# Reshaping a nanobody against the Dickeya chrysanthemi proteinase inhibitor

Target proteinase inhibitor: SSLRLPSAAELSGQWVLSGAEQHCDIRLNTDVLDGTTWKLAGDTACLQKLLPEAPVGWRPTPDGLTLTQADGSAVAFFSRNRDRYEHKLVDGSVRTLKKKA

Starting nanobody: EVQLVESGGGLVQPGGSLRLSCAASGFTVSDNYMYWVRQAPGKGLEWVSEIEKGSGSTKYPDSVKGRFTISRDNAKNTLYLQMNSLRPEDTAVYYCAKIGDAGDPDAILYRGQGTLVTVSS

Co-folded model of the target and the binder:
């Protein structure tokens, strides 16, 4: 069987990554990076403050979305919670993705 | 045609173990990001493991990390989930899954019929 998830087209657009009183604007593009991964644009210096590595790609996942490195490997999984996506770092702090209106 | 068939579910006591299997056809497991997801009664889907295409690197949410292990047998085109130290909150229908190919912006989750795991005293 199959189940429809939010598509890459539905998830694409302008987003804000937030945490530790910082905010980074990112754009989730539908230009293909490789296989199952699309391109992400954002300020590398800003992203490196919030995540272990600055992602350059993204893909939808079954309960959310994942930000990735260039080779498709995951930087952070974000799980959907209502209108936002959340990722908990190893130290327990939370990062939040929310699509701009 | 993409097909996924889960098996190995059943009734188990808390603290017990189960091993789930997923026979795949119509695609090559190692060429895909593969997932185990579960759906508890009245809840939405929750991912419980991912194995990366190619490398086979594995990822888990905190709720199951250290208790669940995803693996694959590429010769048999089969995905596995080893579940240890099971808890009542692990009760759910378990599905193996893949998302359709990139280049098509529509995301379709392919999954099997599921296999029921009940963890109860």
């Amino acid at each position: 069987s199959s189940l429809r998830l939010p598509s890459a087209a539905e998830l694409s657009g302008q987003w804000v990554l937030s945490g530790a009183e910082q905010h980074c604007d990112i754009r989730l593009n539908t230009d293909v990076l490789d296989g199952t991964t699309w391109k992400l644009a954002g300020d590398t210096a800003c992203l490196q403050k919030l995540l272990p590595e600055a992602p350059v790609g993204w893909r939808p996942t079954p309960d959310g979305l994942t930000l990735t490195q260039a080779d498709g490997s995951a930087v952070a999984f974000f799980s959907r919670n209502r209108d936002r996506y959340e990722h908990k770092l190893v130290d327990g702090s939370v990062r939040t993705l929310k699509k701009k209106a | 045609e993409v097909q996924l068939v889960e098996s190995g579910g059943g009734l188990v006591q808390p603290g017990g173990s189960l091993r789930l299997s997923c026979a795949a056809s119509g695609f090559t497991v190692s060429d895909n990001y593969m997932y185990w997801v579960r759906q508890a009664p009245g809840k939405g889907l929750e991912w419980v493991s991912e194995i990366e295409k190619g490398s086979g690197s594995t990822k888990y949410p905190d709720s199951v990390k250290g208790r669940f292990t995803i693996s694959r047998d590429n010769a048999k085109n089969t995905l596995y989930l080893q579940m240890n130290s099971l808890r009542p909150e692990d009760t759910a229908v378990y599905y193996c899954a893949k998302i359709g190919d990139a280049g098509d912006p529509d995301a379709i989750l392919y999954r099997g019929q599921g296999t029921l795991v009940t963890v109860s005293s």

The site includes the target's N-terminal segment, the stretches from Gly35 to Trp38 and Arg59 to Asp63, and a patch around Gly72 and Phe77. Binder Glu50 forms a salt bridge with target Arg59, while binder Tyr35, Val37 and Leu109 surround target Pro62.

Numbering runs sequentially along each chain rather than following an antibody scheme. All structures and effects on binding are computed predictions, not measurements. The baseline is the best design so far, initially the starting nanobody.

## Variant 1: Tyr33 to Phe, Asp101 to Gly, Ala102 to Thr, Ile108 to Thr

This variant comes out far ahead in the prediction and becomes the baseline. In CDR1, Phe33 gives up a hydrogen bond to target Gly72 and packs against target Thr36, Arg59 and Gly72. In CDR3, Thr102 adds hydrogen bonds to the backbone of target Asp34 and Gly35, while Gly101 only grazes that loop and Thr108 makes no steady contact. This comparison alone cannot divide the credit.

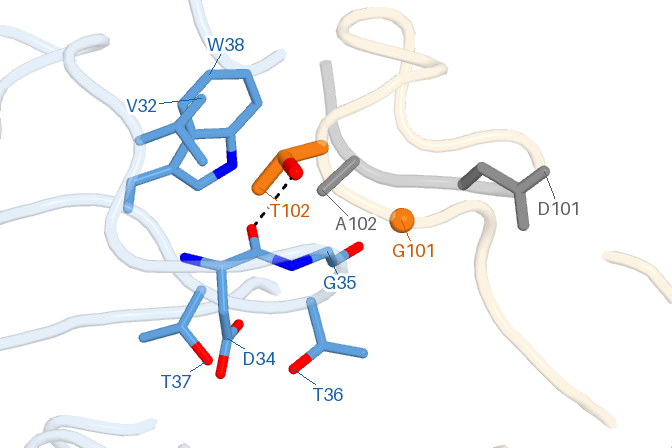
Binder Ala102 to Thr and Asp101 to Gly near target Asp34 to Trp38, with old side chains gray, new ones orange and target residues blue. Only one of the repeated predictions is pictured each time, with dashes for its possible hydrogen bonds; some don't hold up in repeat predictions, and the text doesn't count them.

## Variant 2: Phe33 to Tyr

With tyrosine restored, the design ranks much lower, so Phe33 stays. The hydrogen bond to target Gly72 returns, but those from binder Tyr35 to target Arg59 and binder Glu52 to target Ala74 disappear. Accommodating the hydroxyl may pull neighboring contacts out of alignment.

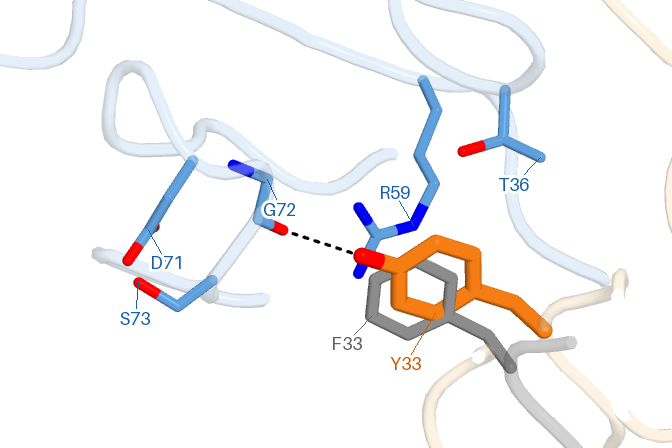
Binder Phe33 to Tyr beside target Thr36, Arg59 and Gly72.

## Variant 3: Ile99 to Pro

Proline comes out behind in the prediction and is dropped. Ile99, early in CDR3, rests against target Leu5 and Pro62, whereas proline holds no steady contact. This nonpolar patch probably needs the reach of the branched side chain, and proline may also constrain the loop.

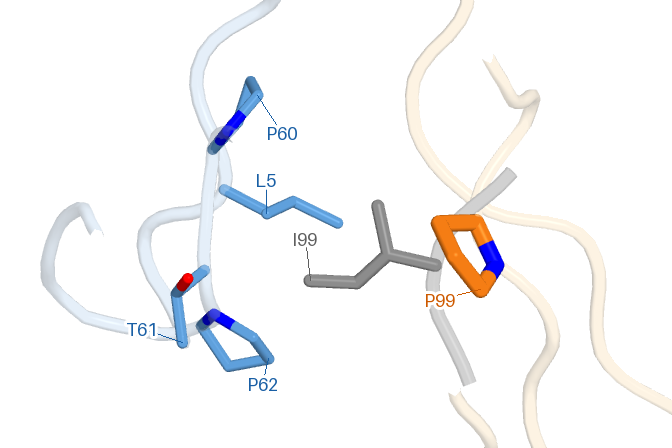
Binder Ile99 to Pro near target Leu5, Pro60, Thr61 and Pro62.

## Variant 4: Gly101 to Asp

Aspartate ranks far lower, and the baseline keeps Gly101. Either residue only brushes the target near Gly35, so direct contacts do not explain the gap. Elsewhere, the hydrogen bonds to target Arg59 and Ala74 lost in variant 2 vanish again. Glycine may permit a CDR3 shape that a larger, charged residue disfavors.

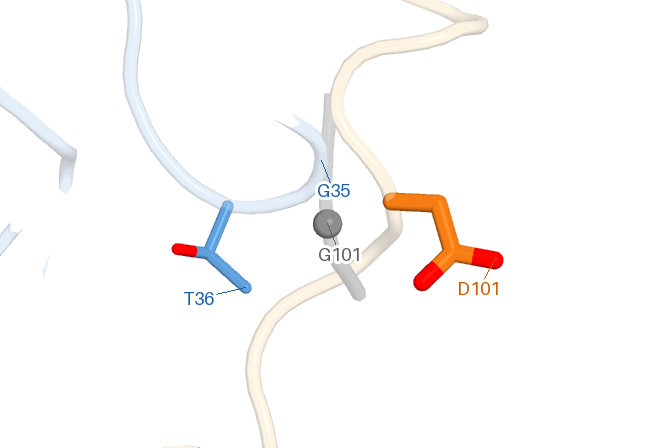
Binder Gly101 to Asp next to target Gly35 and Thr36.

## Variant 5: Phe33 to Tyr, Gly54 to Lys, Gly101 to Asp, Thr102 to Ala

The combination falls far behind in the prediction and is set aside. Lacking a hydroxyl, binder Ala102 loses the side-chain hydrogen bonds to target Asp34 and Gly35, while Lys54 in CDR2 finds no steady partner. Binder Tyr33 and Asp101 each carry a large penalty alone, so the other changes cannot be judged here.

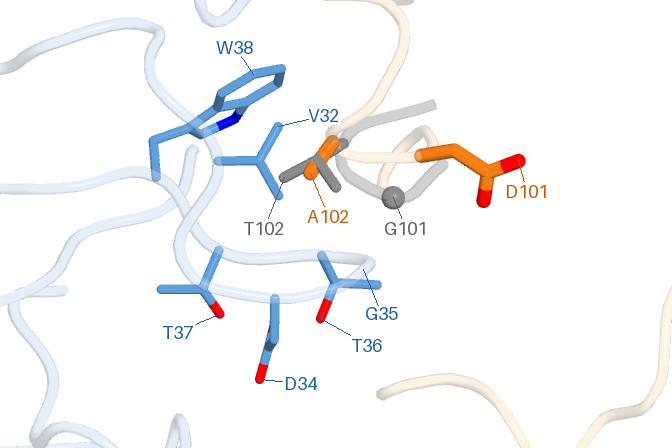
Binder Thr102 to Ala and Gly101 to Asp along target Asp34 to Trp38.

## Variant 6: Lys53 to Pro, Gly101 to Asp, Thr102 to Pro, Asp104 to Ser

This set ranks lower, leaving the baseline as it is. In CDR2, Pro53 forfeits lysine's salt bridge to target Asp34 and hydrogen bond to target Thr36. Binder Pro102, which cannot donate a hydrogen bond, retains only packing against target Thr36, and binder Asp101 and Ser104 make marginal contact. The pose also shifts, blurring individual effects.

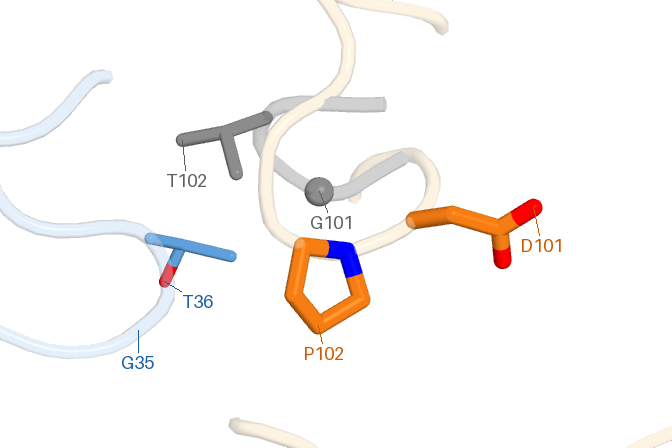
Binder Thr102 to Pro and Gly101 to Asp near target Gly35 and Thr36, with the old binder overlaid on the new pose.

## Variant 7: Phe33 to Asp, Tyr35 to Val, Ile99 to Leu

The prediction puts this variant far behind, and nothing is kept. The binder cannot be placed reliably, so its new contacts are unknown. Losing two aromatic rings beside target Arg59 while reshaping the side chain against target Leu5 and Pro62 plausibly disrupts the center of the interface.

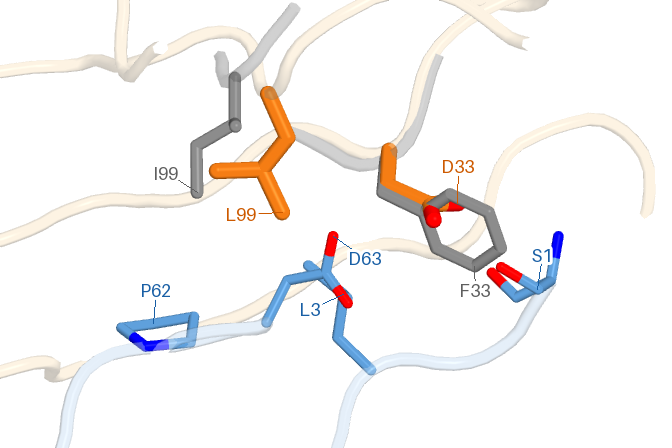
Binder Ile99 to Leu and Phe33 to Asp with target Ser1, Leu3, Pro62 and Asp63, the old binder overlaid on the new pose.

## Variant 8: Ala107 to Asn

Asparagine ranks higher and joins the baseline. At this CDR3 position, alanine touches only target Pro60. Asn107 keeps that contact, reaches target Leu5 and Ser7, and hydrogen-bonds to the backbone of target Pro6. The longer side chain appears to use space that alanine leaves empty.

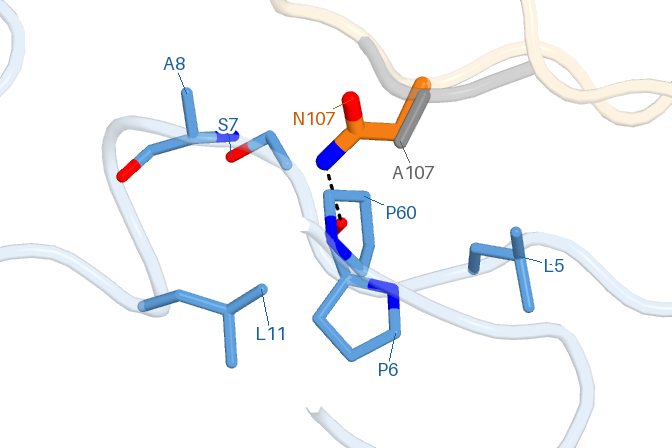
Binder Ala107 to Asn among target Leu5, Pro6, Ser7 and Pro60.

## Variant 9: Phe33 to Glu, Ile99 to Leu, Thr102 to Lys, Asp106 to Leu

These changes come out far behind in the prediction and are discarded. No dependable pose emerges to explain the result. Charges at binder positions 33 and 102, both closely packed in the baseline, may be costly to bury. As in variant 7, an acidic residue 33 accompanies Leu99, so neither is isolated.

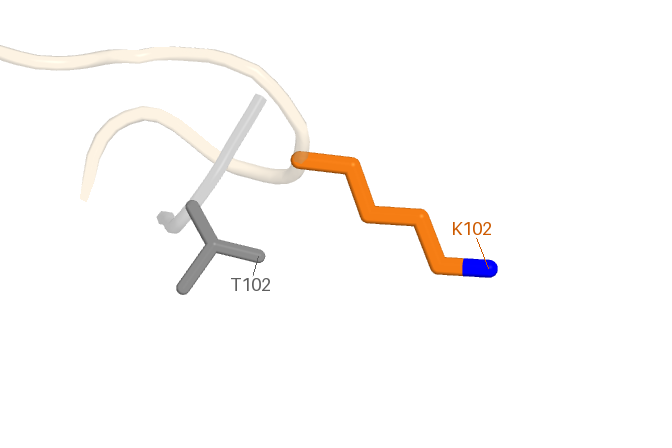
Binder Thr102 to Lys, with the old binder overlaid on the new pose and no target residue near enough to draw.

## Variant 10: Ser30 to Gly, Ser57 to Asn, Thr102 to Ala, Asp106 to Glu

The variant ranks much lower, and the baseline stands. Binder Ala102 touches only target Gly35, losing threonine's hydrogen bonds and broad packing. Binder Glu106 gains a salt bridge to target Arg4, which apparently does not compensate. Positions 30 in CDR1 and 57 in CDR2 have no steady contact before or after.

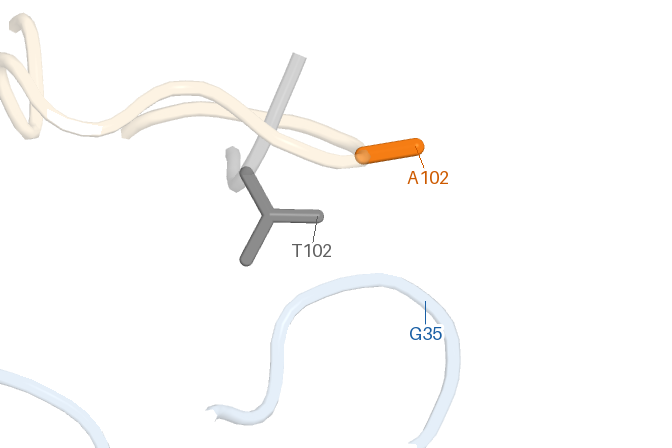
Binder Thr102 to Ala beside target Gly35, with the old binder overlaid on the new pose.

## Variant 11: Glu52 to Ser, Thr102 to Tyr, Asn107 to Phe

Together these come out ahead in the prediction, and all three enter the baseline. Binder Phe107 keeps the packing against target Leu5, Ser7 and Pro60 and extends to Ala8, Leu11, Trp38 and Trp58, a largely hydrophobic target pocket suited to an aromatic ring. Its backbone also pairs with that of target Leu5.

Ser52 in CDR2 loses contact with target Ser73 and Ala74. Binder Tyr102 touches only target Gly35, whose backbone hydrogen bond passes to binder Gly103. Filling the pocket may outweigh these losses, though no change is tested alone.

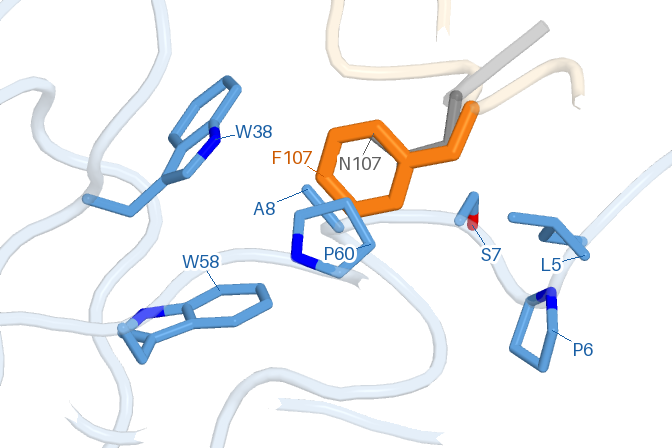
Binder Asn107 to Phe among target Leu5, Ala8, Trp38, Trp58 and Pro60.

## Variant 12: Lys59 to Tyr, Asp106 to Gln, Phe107 to Trp, Leu109 to Ile

This design ranks lower and is not carried forward. In CDR3, Trp107 no longer touches target Leu11, and Ile109 loses its packing against target Leu3. Binder Tyr59 gains contact with target Ala74, and binder Gln106 hydrogen-bonds to target Arg4. A poorer nonpolar fit may cost more than these additions return.

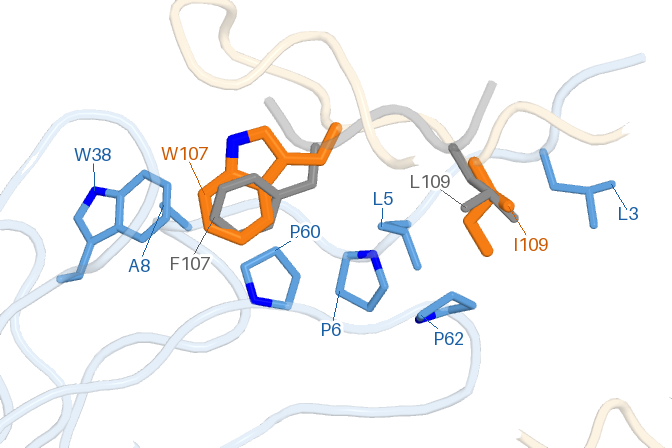
Binder Phe107 to Trp and Leu109 to Ile near target Leu3, Leu5, Trp38 and Pro62.

## Variant 13: Tyr35 to Gln, Tyr102 to Ser, Pro105 to Arg, Leu109 to Lys

In the prediction this set lands far behind, so the baseline holds. Binder Gln35 loses the hydrogen bond to target Arg59 and the packing against target Thr61 and Pro62. Charged Lys109 leaves the nonpolar patch of target Leu3, Leu5 and Pro62. The pose shifts, with binder Arg105 pairing with target Glu10 but also approaching the like-charged target Arg4. Binder Ser102 hydrogen-bonds to target Gly35, seemingly too little to replace the lost packing.

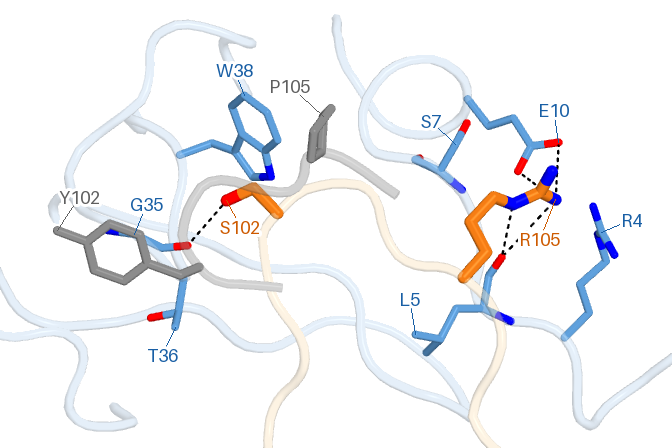
Binder Pro105 to Arg and Tyr102 to Ser near target Arg4, Glu10, Gly35 and Trp38, with the old binder overlaid on the new pose.

## Variant 14: Phe33 to Leu

Leucine ranks far lower, and Phe33 remains. Binder Leu33 still meets target Arg59 but misses target Thr36 and Gly72, and the hydrogen bonds from binder Tyr35 and Lys53 are lost. Together with variant 2, this suggests that the site favors a flat ring without a hydroxyl, and that hydrophobicity alone is insufficient.

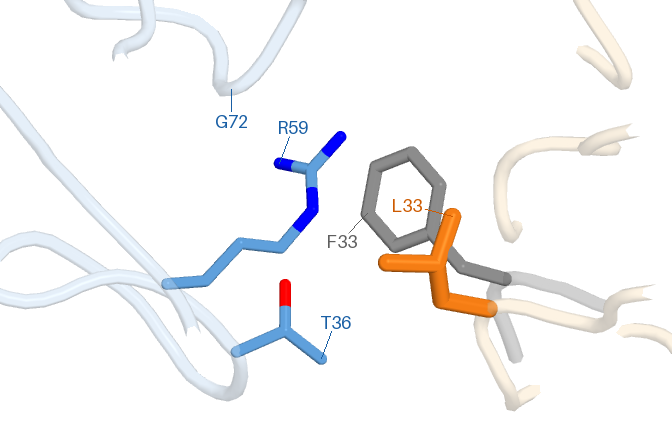
Binder Phe33 to Leu against target Thr36, Arg59 and Gly72.

## Variant 15: Tyr102 to Val, Gly103 to Ser, Thr108 to Ala

The trio comes out far behind in the prediction and is not adopted. Binder Val102 packs more widely than tyrosine and takes over the backbone hydrogen bond to target Gly35, while binder Ser103 and Ala108 make no steady contact. Framework Trp47 loses its hold on target Asp63. The local contacts do not explain so large a drop, though losing glycine's flexibility may contribute.

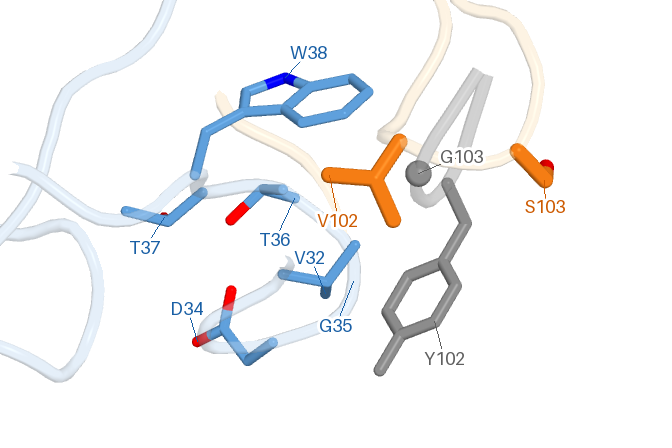
Binder Tyr102 to Val and Gly103 to Ser along target Val32 and Asp34 to Trp38.

## The resulting design and what the target favors

Variant 11 is the best overall and ranks far higher than the start. It carries Tyr33 to Phe, Glu52 to Ser, Asp101 to Gly, Ala102 to Tyr, Ala107 to Phe and Ile108 to Thr.

Final nanobody: EVQLVESGGGLVQPGGSLRLSCAASGFTVSDNFMYWVRQAPGKGLEWVSEISKGSGSTKYPDSVKGRFTISRDNAKNTLYLQMNSLRPEDTAVYYCAKIGGYGDPDFTLYRGQGTLVTVSS

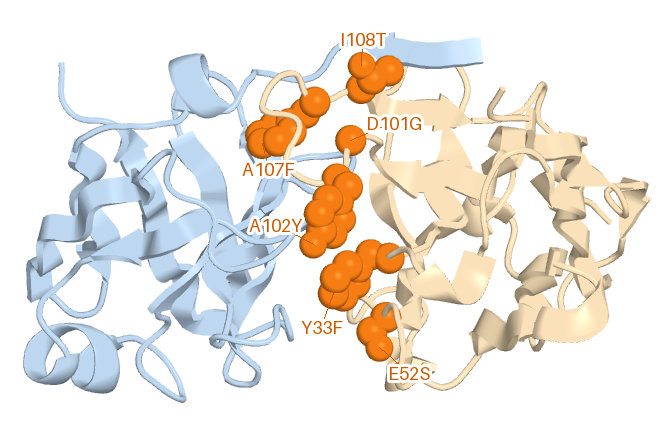
The final complex, with the target pale blue, the binder pale orange and side chains that differ from the start as orange spheres.

The predictions favor a binder with Phe33 against target Thr36, Arg59 and Gly72, nonpolar Ile99 against target Leu5 and Pro62, and glycine at 101. Single changes support each of these. They also favor more reach than alanine offers at binder position 107, where the best design puts phenylalanine into the pocket by target Leu11, Trp38 and Trp58.

Contacts and combined changes further suggest keeping binder Tyr35 and Leu109 around target Pro62, the salt bridges from binder Glu50 and Lys53 to target Arg59 and Asp34, and backbone pairing with target Gly35 and the N-terminal segment. The preferred side chain at binder position 102 remains unsettled.

The predictions disfavor Tyr or Leu at binder position 33, Pro at 99 and Asp at 101. With less certainty, they also disfavor charges at 33, 102 and 109, and trading close packing for extra polar contacts.